Biochemist: The target is a cupin from Chloroflexota, with this sequence: MPAEAVHTRHQPGTSRPTDDALETLIRAEGVEPHWWSNTGGDRYQLHQHSYHKVLYCAAGSVTFQLPGSGEQILLRPGDRLDLPPGIGHTAFVGRDGVRCVEGWVP

The starting antibody Fv, numbered sequentially along each chain, is: VH: QVQLQQSGAELVRPGTSVKVSCKASGYTFTDDTIQWIKQRPGQGLEWIGVIYPGNDLTDYNANFKGKATLTADKSSSIVYMQLSSLTSDDSAVYFCARPKSENTLYLAYWGQGTTLTVSS VL: DVVMTQTPLSLPVSLGDQASISCSSSQSLELYEDVTALHWYLQKPGQSPKLLIYKVSNRDSGVPDRFSGSGSGTYFTLKISRVEAEDLGVYFCSQDLQVQRTFGGGTKLEIK

Co-folded model of the target and the binder:
Amino acid sequence: MPAEAVHTRHQPGTSRPTDDALETLIRAEGVEPHWWSNTGGDRYQLHQHSYHKVLYCAAGSVTFQLPGSGEQILLRPGDRLDLPPGIGHTAFVGRDGVRCVEGWVP
Amino acid sequence: QVQLQQSGAELVRPGTSVKVSCKASGYTFTDDTIQWIKQRPGQGLEWIGVIYPGNDLTDYNANFKGKATLTADKSSSIVYMQLSSLTSDDSAVYFCARPKSENTLYLAYWGQGTTLTVSS
Amino acid sequence: DVVMTQTPLSLPVSLGDQASISCSSSQSLELYEDVTALHWYLQKPGQSPKLLIYKVSNRDSGVPDRFSGSGSGTYFTLKISRVEAEDLGVYFCSQDLQVQRTFGGGTKLEIK
Repeated sequence: MPAEAVHTRHQPGTSRPTDDALETLIRAEGVEPHWWSNTGGDRYQLHQHSYHKVLYCAAGSVTFQLPGSGEQILLRPGDRLDLPPGIGHTAFVGRDGVRCVEGWVP
Repeated sequence: QVQLQQSGAELVRPGTSVKVSCKASGYTFTDDTIQWIKQRPGQGLEWIGVIYPGNDLTDYNANFKGKATLTADKSSSIVYMQLSSLTSDDSAVYFCARPKSENTLYLAYWGQGTTLTVSS
Repeated sequence: DVVMTQTPLSLPVSLGDQASISCSSSQSLELYEDVTALHWYLQKPGQSPKLLIYKVSNRDSGVPDRFSGSGSGTYFTLKISRVEAEDLGVYFCSQDLQVQRTFGGGTKLEIK
């Protein structure tokens, strides 16, 4: 089901899913995983997508910033973010970079 | 090479509207935001807003909501800023600007500026 | 909104002098894990602003090494070790913690 609101789920304790586990979680949404990474200090310009983005942080950190609500959402390894279609966002990458996997749910 | 070429100076009457253009070249127009900055004579810089031409997503400084409207024409790679209900407070130089790269927000590419004079 | 305050507003110098410009912010400009959203621009007379220094201390391409930036948190400094004629103009600090950016009021570097 596509998300109707921005939702974040943090990984409890020190647990960190493997890459295979994260891909399985993305495929459970009915879509294929897409991996990406960025260098520490990278900033993503304001944009939005026409799809529901399901995102897991696998390594490092990234913080999403939502100008519509003013929210800032830190993702660390194992954390999940759901961005509904049309939600404007920017982001910044922690000093050690980030590696993430995402799915694009129609 | 990235270039932002702005439309020429405008002399207009109070209460009217004006549309300023910013033509982008040297990069994929839909990959980067275009931002607009106001500079009144002898004064500092004030951020007006931003447009993402990929799907026309905009965000505005609260001080410019209802004053400024940003639009993009993907076929010509032009961003427009319309200023409405003009007053003398709108007399300024207006710049369009773009971040250095997709992975930065600091503004490395600036248009040459468009001077707007609102006079009765 | 994040208020940026620059001092001094005017900085008269002789060529060859060292110059120092301060910028403070109403809140910390530190993003998570030491990413800092503070940049400097130079606007020469009759020109548009140009990026000078990004993320506190990184010089943009072509910026001479006589320019250096430092600072953290809410207080930042731009220094010019030996002012040259081409350095004259108005310097602005700027923050971009989020979508809306704000600028300091500017510091005019000018000949005594």

Structural biologist: Every structure and effect on binding here is a computed prediction, not a measurement.

Biochemist: Using H: and L: for the antibody chains and no prefix for the target, what does H:T104N with L:Y32F do?

Structural biologist: Predicted binding is much weaker. Originally, H:T104 in CDR-H3 hydrogen bonds with R43, backbone to backbone, and L:Y32 in CDR-L1 lies against S61, L74 and F92. The variant has no reliable placement on the target, so neither the new amide nor the missing hydroxyl can be singled out.

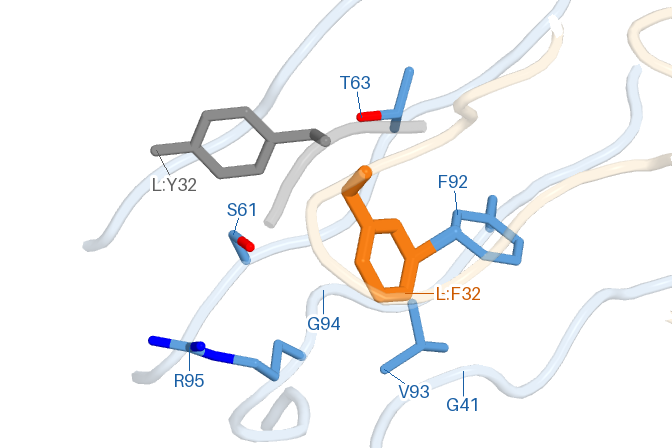
L:Y32F near S61, F92 and R95, with the old side chain in gray, the new one in orange and target residues in blue. The close-ups each come from a single predicted structure, whose polar contacts are dashed; the text goes by what most predictions agree on, which may be fewer bonds.

Biochemist: What about H:T33D, in CDR-H1?

Structural biologist: It scores far below the parent sequence. The threonine hydrogen bonds to Q45 through both backbone and side chain, and touches L46. The complex becomes uncertain with aspartate, perhaps because a carboxylate cannot donate a hydrogen bond as the hydroxyl can and is a poor neighbor for leucine.

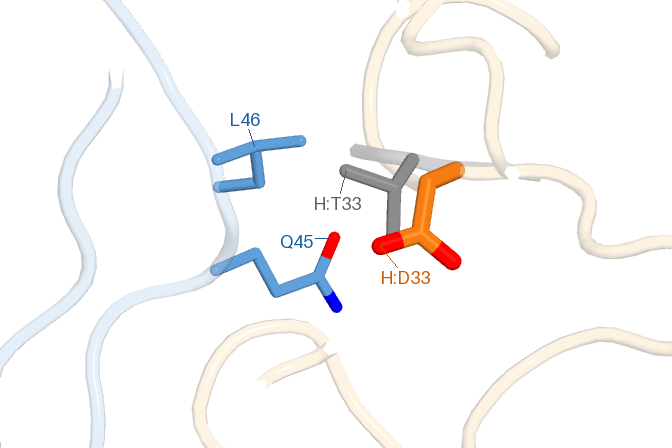
H:T33D with target residues Q45 and L46.

Biochemist: And H:S101N together with L:L97G?

Structural biologist: Predicted binding is greatly reduced, and no dependable complex emerges. Both original residues bond through their backbones, H:S101 in CDR-H3 to Q45 and L:L97 in CDR-L3 to R43 and Q65. A larger side chain or a flexible glycine could disturb those loop shapes, but their effects cannot be separated.

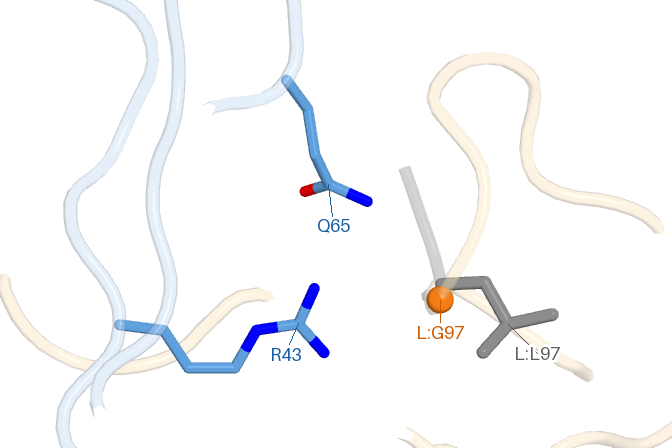
L:L97G beside R43 and Q65.

Biochemist: How does H:P99I with L:D96F fare?

Structural biologist: The pair is computed to be highly unfavorable. H:P99 in CDR-H3 rests against Q45, while L:D96 in CDR-L3 holds R43 with a salt bridge and a backbone hydrogen bond. The variant's position is unresolved. Phenylalanine cannot keep the salt bridge, though losing the rigid proline may matter too.

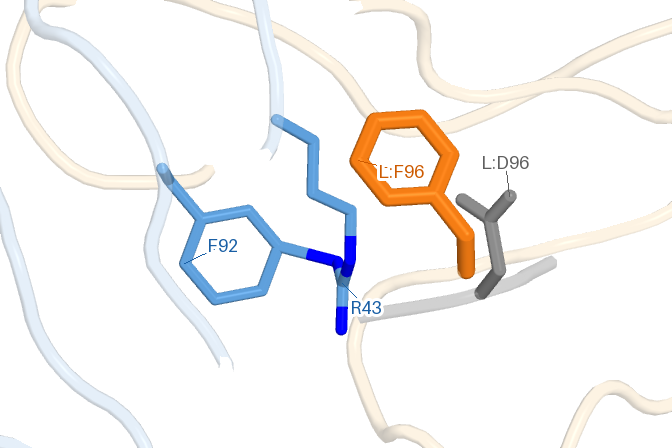
L:D96F with R43 and F92.

Biochemist: What happens with L:E33N alone?

Structural biologist: Predicted binding is far weaker. This CDR-L1 glutamate hydrogen bonds to S61 and touches R95, but also sits near the target's D96. Removing its charge might ease that repulsion, yet the variant finds no convincing fit. Glutamate's reach or its attraction to R95 may count for more.

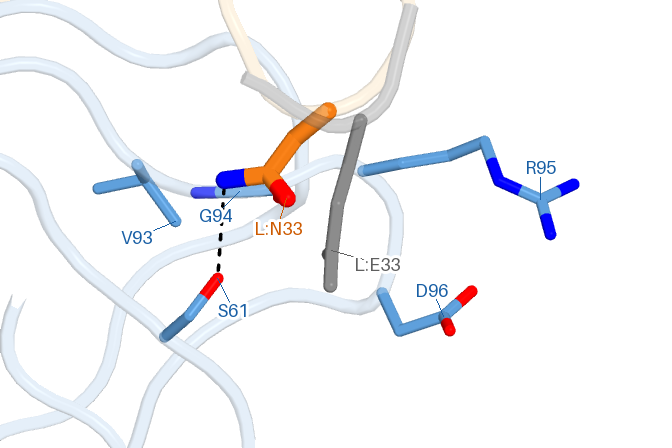
L:E33N among target residues S61, R95 and D96.

Biochemist: What about H:Y52N with H:N103F?

Structural biologist: This variant scores far above the parent sequence and replaces it. In CDR-H2, H:Y52 leans on H47, whereas the smaller asparagine hydrogen bonds to the L46 backbone. In CDR-H3, H:F103 gives up asparagine's hydrogen bond to N38, keeps the D42 contact and the backbone bond with R43, and adds contact with Y44. The new polar bond and the aromatic contact are both plausible contributors.

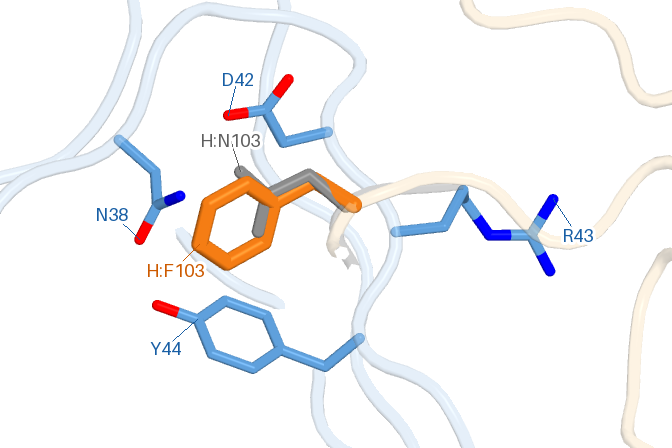
H:N103F with N38, D42, R43 and Y44.

Biochemist: On that background, what do H:D32E and H:V50A do?

Structural biologist: Predicted binding is sharply reduced. H:D32 in CDR-H1 sits against Q45 and hydrogen bonds to it, while H:V50 in CDR-H2 only grazes L46. The variant cannot be placed with confidence. A longer acid might misalign the hydrogen bond, or alanine might leave a cavity.

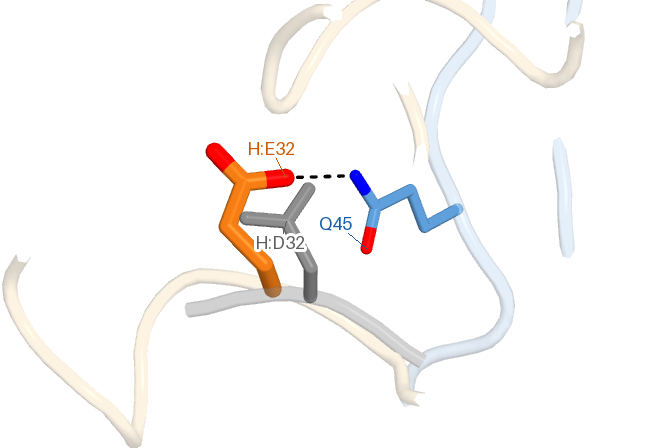
H:D32E next to Q45.

Biochemist: And H:T104S?

Structural biologist: Predicted binding is essentially unchanged, so the parent sequence stays. Serine keeps the backbone hydrogen bond with R43, although H:D32 loses its close fit against Q45. Threonine's methyl group appears dispensable.

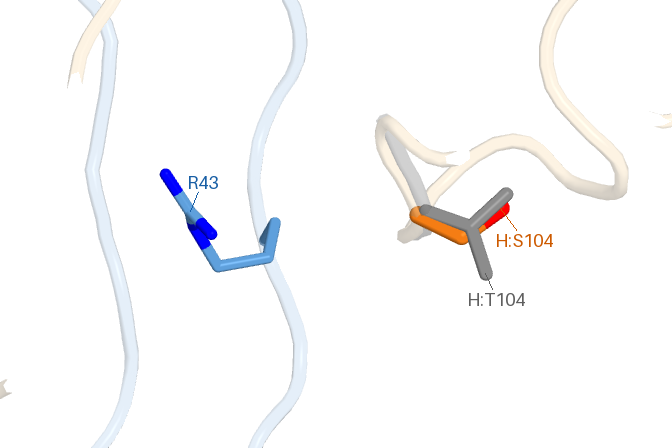
H:T104S next to R43.

Biochemist: What does H:P99L do?

Structural biologist: It scores far below the parent sequence. Leucine still touches Q45, and H:T33 gains contact there, but H:S101 loses its backbone bond to Q45 and L:V35 leaves G41. Proline may hold CDR-H3 in a useful shape, which would also fit the earlier isoleucine variant.

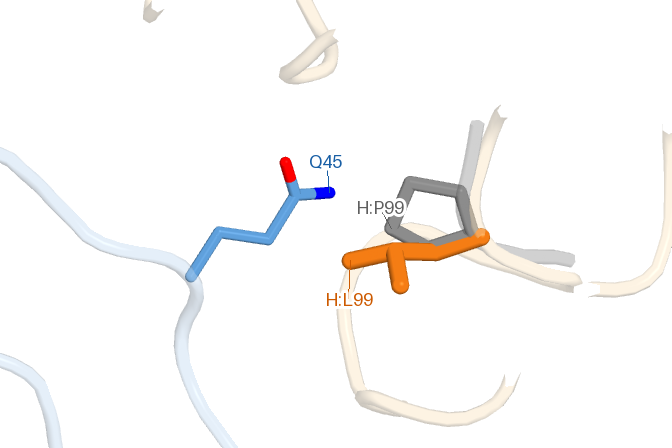
H:P99L beside Q45.

Biochemist: How about H:N55D, in CDR-H2?

Structural biologist: Predicted binding is stronger, and this becomes the parent sequence. Like asparagine, aspartate lies against Q48 and hydrogen bonds to its backbone. Now the binder's own backbone also bonds to Q48, while H:L57 loses contact with G88. The similarly sized acid may seat the loop better.

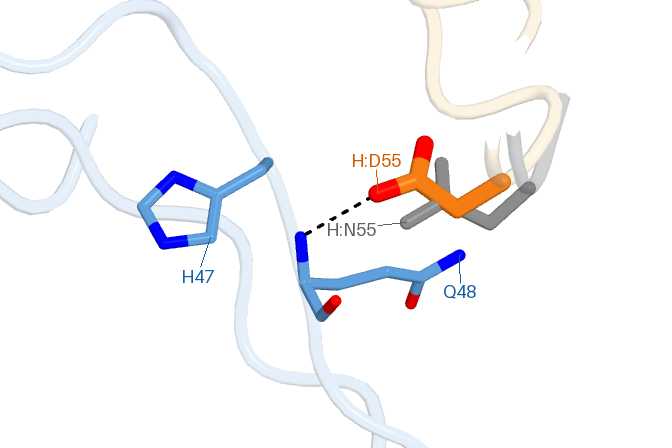
H:N55D with H47 and Q48.

Biochemist: And L:L31M, in CDR-L1?

Structural biologist: It scores level with the parent sequence and is not kept. Methionine covers R43 and F92 as leucine does, suggesting that either hydrophobic side chain suits this surface.

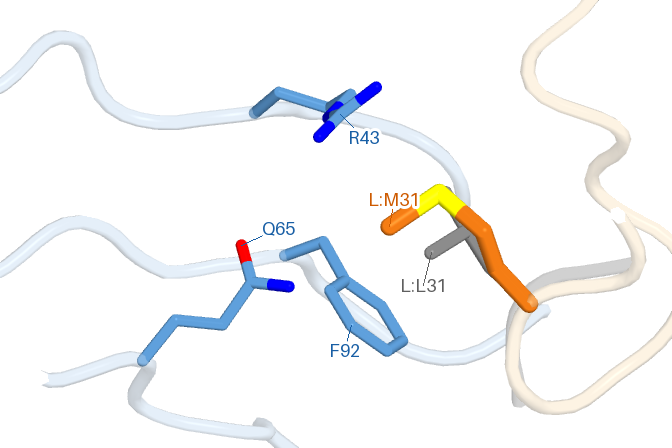
L:L31M with R43, Q65 and F92.

Biochemist: What comes of H:F103R with H:T104Y?

Structural biologist: The combination is computed to be very unfavorable. The parent's H:F103 lies against N38, D42 and Y44. Arginine hydrogen bonds to N38 and retains D42 and the R43 backbone bond, but loses Y44. Tyrosine, like threonine, hardly reaches R43 and Q45. Elsewhere, H:E102 loses a backbone bond to Q45, H:T33 gains contact with Q45, and L:Y32 trades L74 for R95. Lost aromatic contact or a loop shifted by tyrosine's bulk could be responsible.

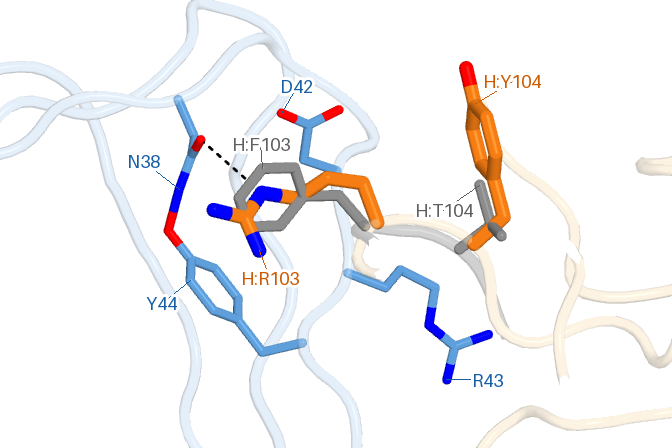
H:F103R and H:T104Y with N38, D42, R43 and Y44.

Biochemist: What about H:D59L, in CDR-H2?

Structural biologist: Predicted binding is about the same, and the mutation is left behind. Leucine settles against L46 and P67, which aspartate only brushes, but L:V99 loses its contact with P67. The gain and loss may cancel.

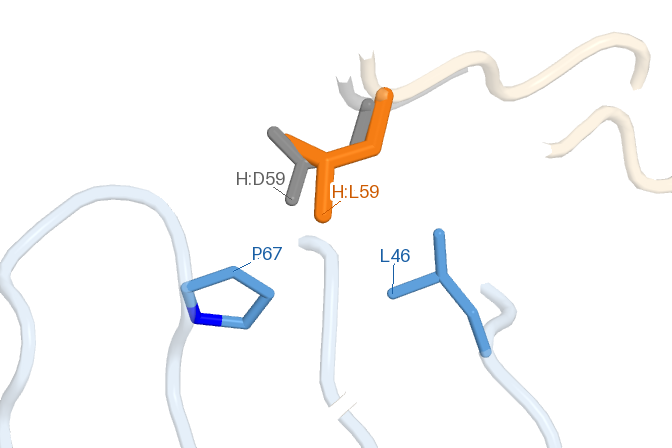
H:D59L beside L46 and P67.

Biochemist: And H:L105E, in CDR-H3?

Structural biologist: It is computed to be neutral, so leucine stays. Glutamate lies against R43 and Q45 just as leucine does, with no salt bridge to the arginine. Simply placing an acid near a base need not help.

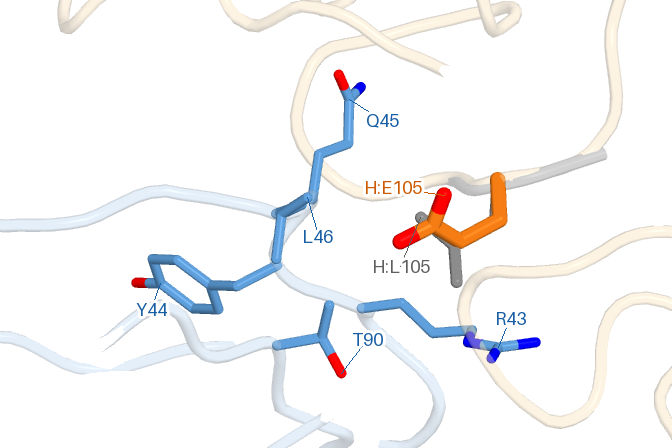
H:L105E among R43, Y44, Q45, L46 and T90.

Biochemist: How does L:L31E with L:D96N turn out?

Structural biologist: Predicted binding is much weaker. Leucine's contacts with R43 and F92 vanish, and glutamate merely skims Q72. L:N96 keeps the backbone bond to R43 but loses the salt bridge. The H:E102 bond to Q45 and the L:E33 contact with R95 also go, while H:T33 and H:L57 pick up contacts with Q45 and G88, respectively. Both mutations loosen the hold on R43, so either could account for the drop.

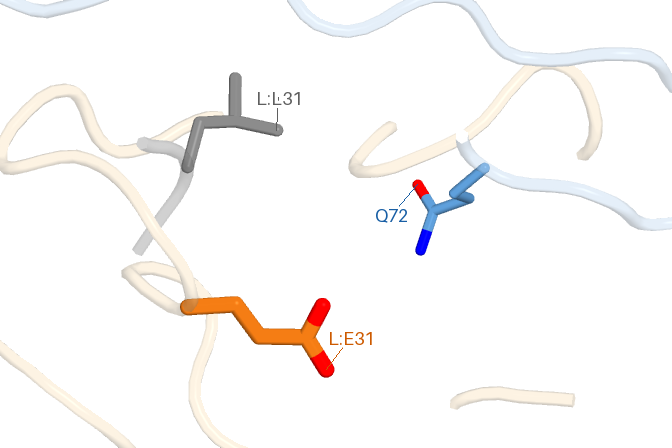
L:L31E near Q72, with the old binder overlaid on the new pose.

Biochemist: What does L:V35L do, in CDR-L1?

Structural biologist: Predicted binding is improved, making this the parent sequence. Valine touches G41, and the longer leucine reaches F92 as well. L:Y32 gives up L74 but now rests against V93 and hydrogen bonds to the G41 and V93 backbones, while L:E33 loses its close fit against R95. The benefit may come from both added hydrophobic contact and the resettled tyrosine.

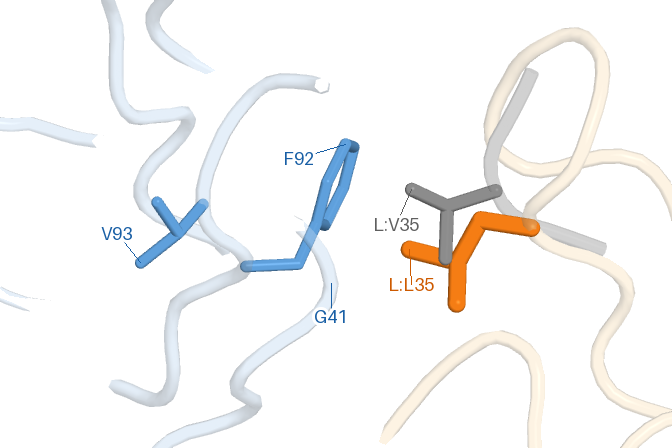
L:V35L with G41, F92 and V93.

Biochemist: And L:L31M on this new background?

Structural biologist: Predicted binding is again unchanged, and leucine remains. Methionine preserves the R43 and F92 contacts. L:Y32 loses its contact with V93 and a bond to the R95 backbone, and L:E33 loses a salt bridge with R95. Those losses do not show in the outcome.

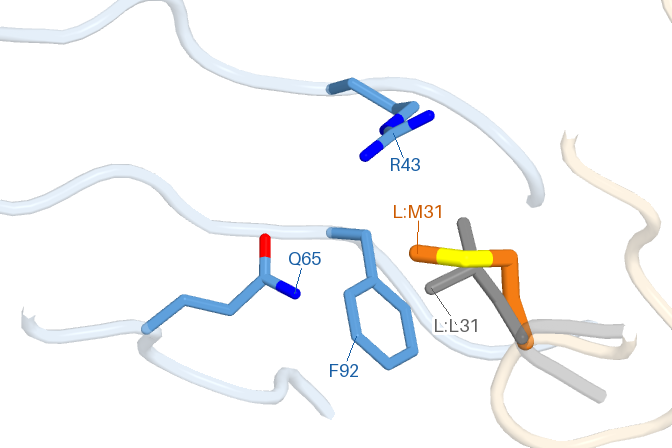
L:L31M beside R43, Q65 and F92.

Biochemist: What about H:D55A with L:D96W?

Structural biologist: The variant scores far below the parent sequence, with no trustworthy binding geometry. H:D55 touches H47 and hydrogen bonds with Q48, and L:D96 pairs with R43. Alanine has no polar side chain, and tryptophan replaces a charge with bulk, so either change could be costly.

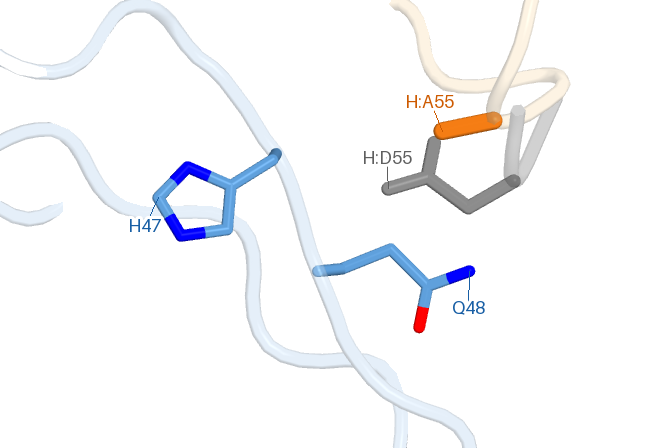
H:D55A with H47 and Q48.

Biochemist: Which design comes out best overall?

Structural biologist: The one carrying H:Y52N, H:N55D, H:N103F and L:V35L. Its predicted binding is far stronger than that of the starting antibody, and its modelled interface is confident. Its sequence is: VH: QVQLQQSGAELVRPGTSVKVSCKASGYTFTDDTIQWIKQRPGQGLEWIGVINPGDDLTDYNANFKGKATLTADKSSSIVYMQLSSLTSDDSAVYFCARPKSEFTLYLAYWGQGTTLTVSS VL: DVVMTQTPLSLPVSLGDQASISCSSSQSLELYEDLTALHWYLQKPGQSPKLLIYKVSNRDSGVPDRFSGSGSGTYFTLKISRVEAEDLGVYFCSQDLQVQRTFGGGTKLEIK

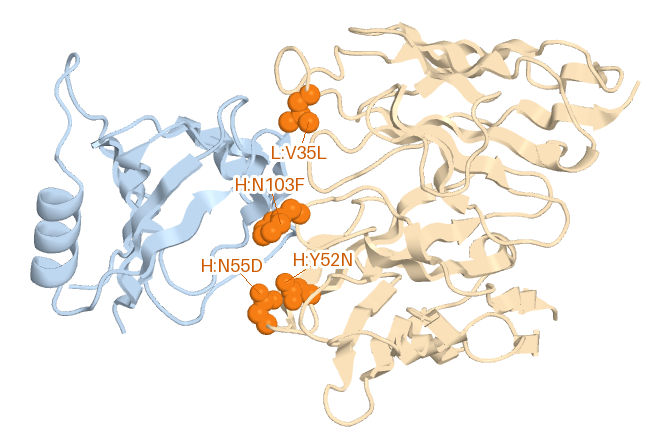
The whole final complex, with the target in pale blue, the binder in pale orange and side chains that differ from the start as orange spheres.

Biochemist: So what does this target want from a binder?

Structural biologist: The predictions favor a polar grip on the loop from Q45 to Q48. H:D32, H:T33 and the H:S101 backbone bond to Q45, with H:P99 alongside. Short polar side chains at H:N52 and H:D55 meet the L46 and Q48 backbones, and H:L57 lies across that stretch.

Around R43, they favor an acid at L:D96 and backbone bonds from H:F103 and L:L97, with the H:F103 ring against Y44. F92 suits hydrophobic side chains, leucine or methionine at L:31 and leucine at L:35. Nearby, L:Y32 bonds to the target backbone, and the acids L:E33 and L:D34 pair with R95.

Serine at H:104, leucine at H:59 and glutamate at H:105 are tolerated without predicted gain. The clearest changes to avoid are H:T33D, H:P99L and L:E33N, each computed to be very unfavorable alone. Every variant replacing L:D96 also scores far below its parent, although always with a second mutation, so the predictions favor keeping that salt bridge without proving it essential.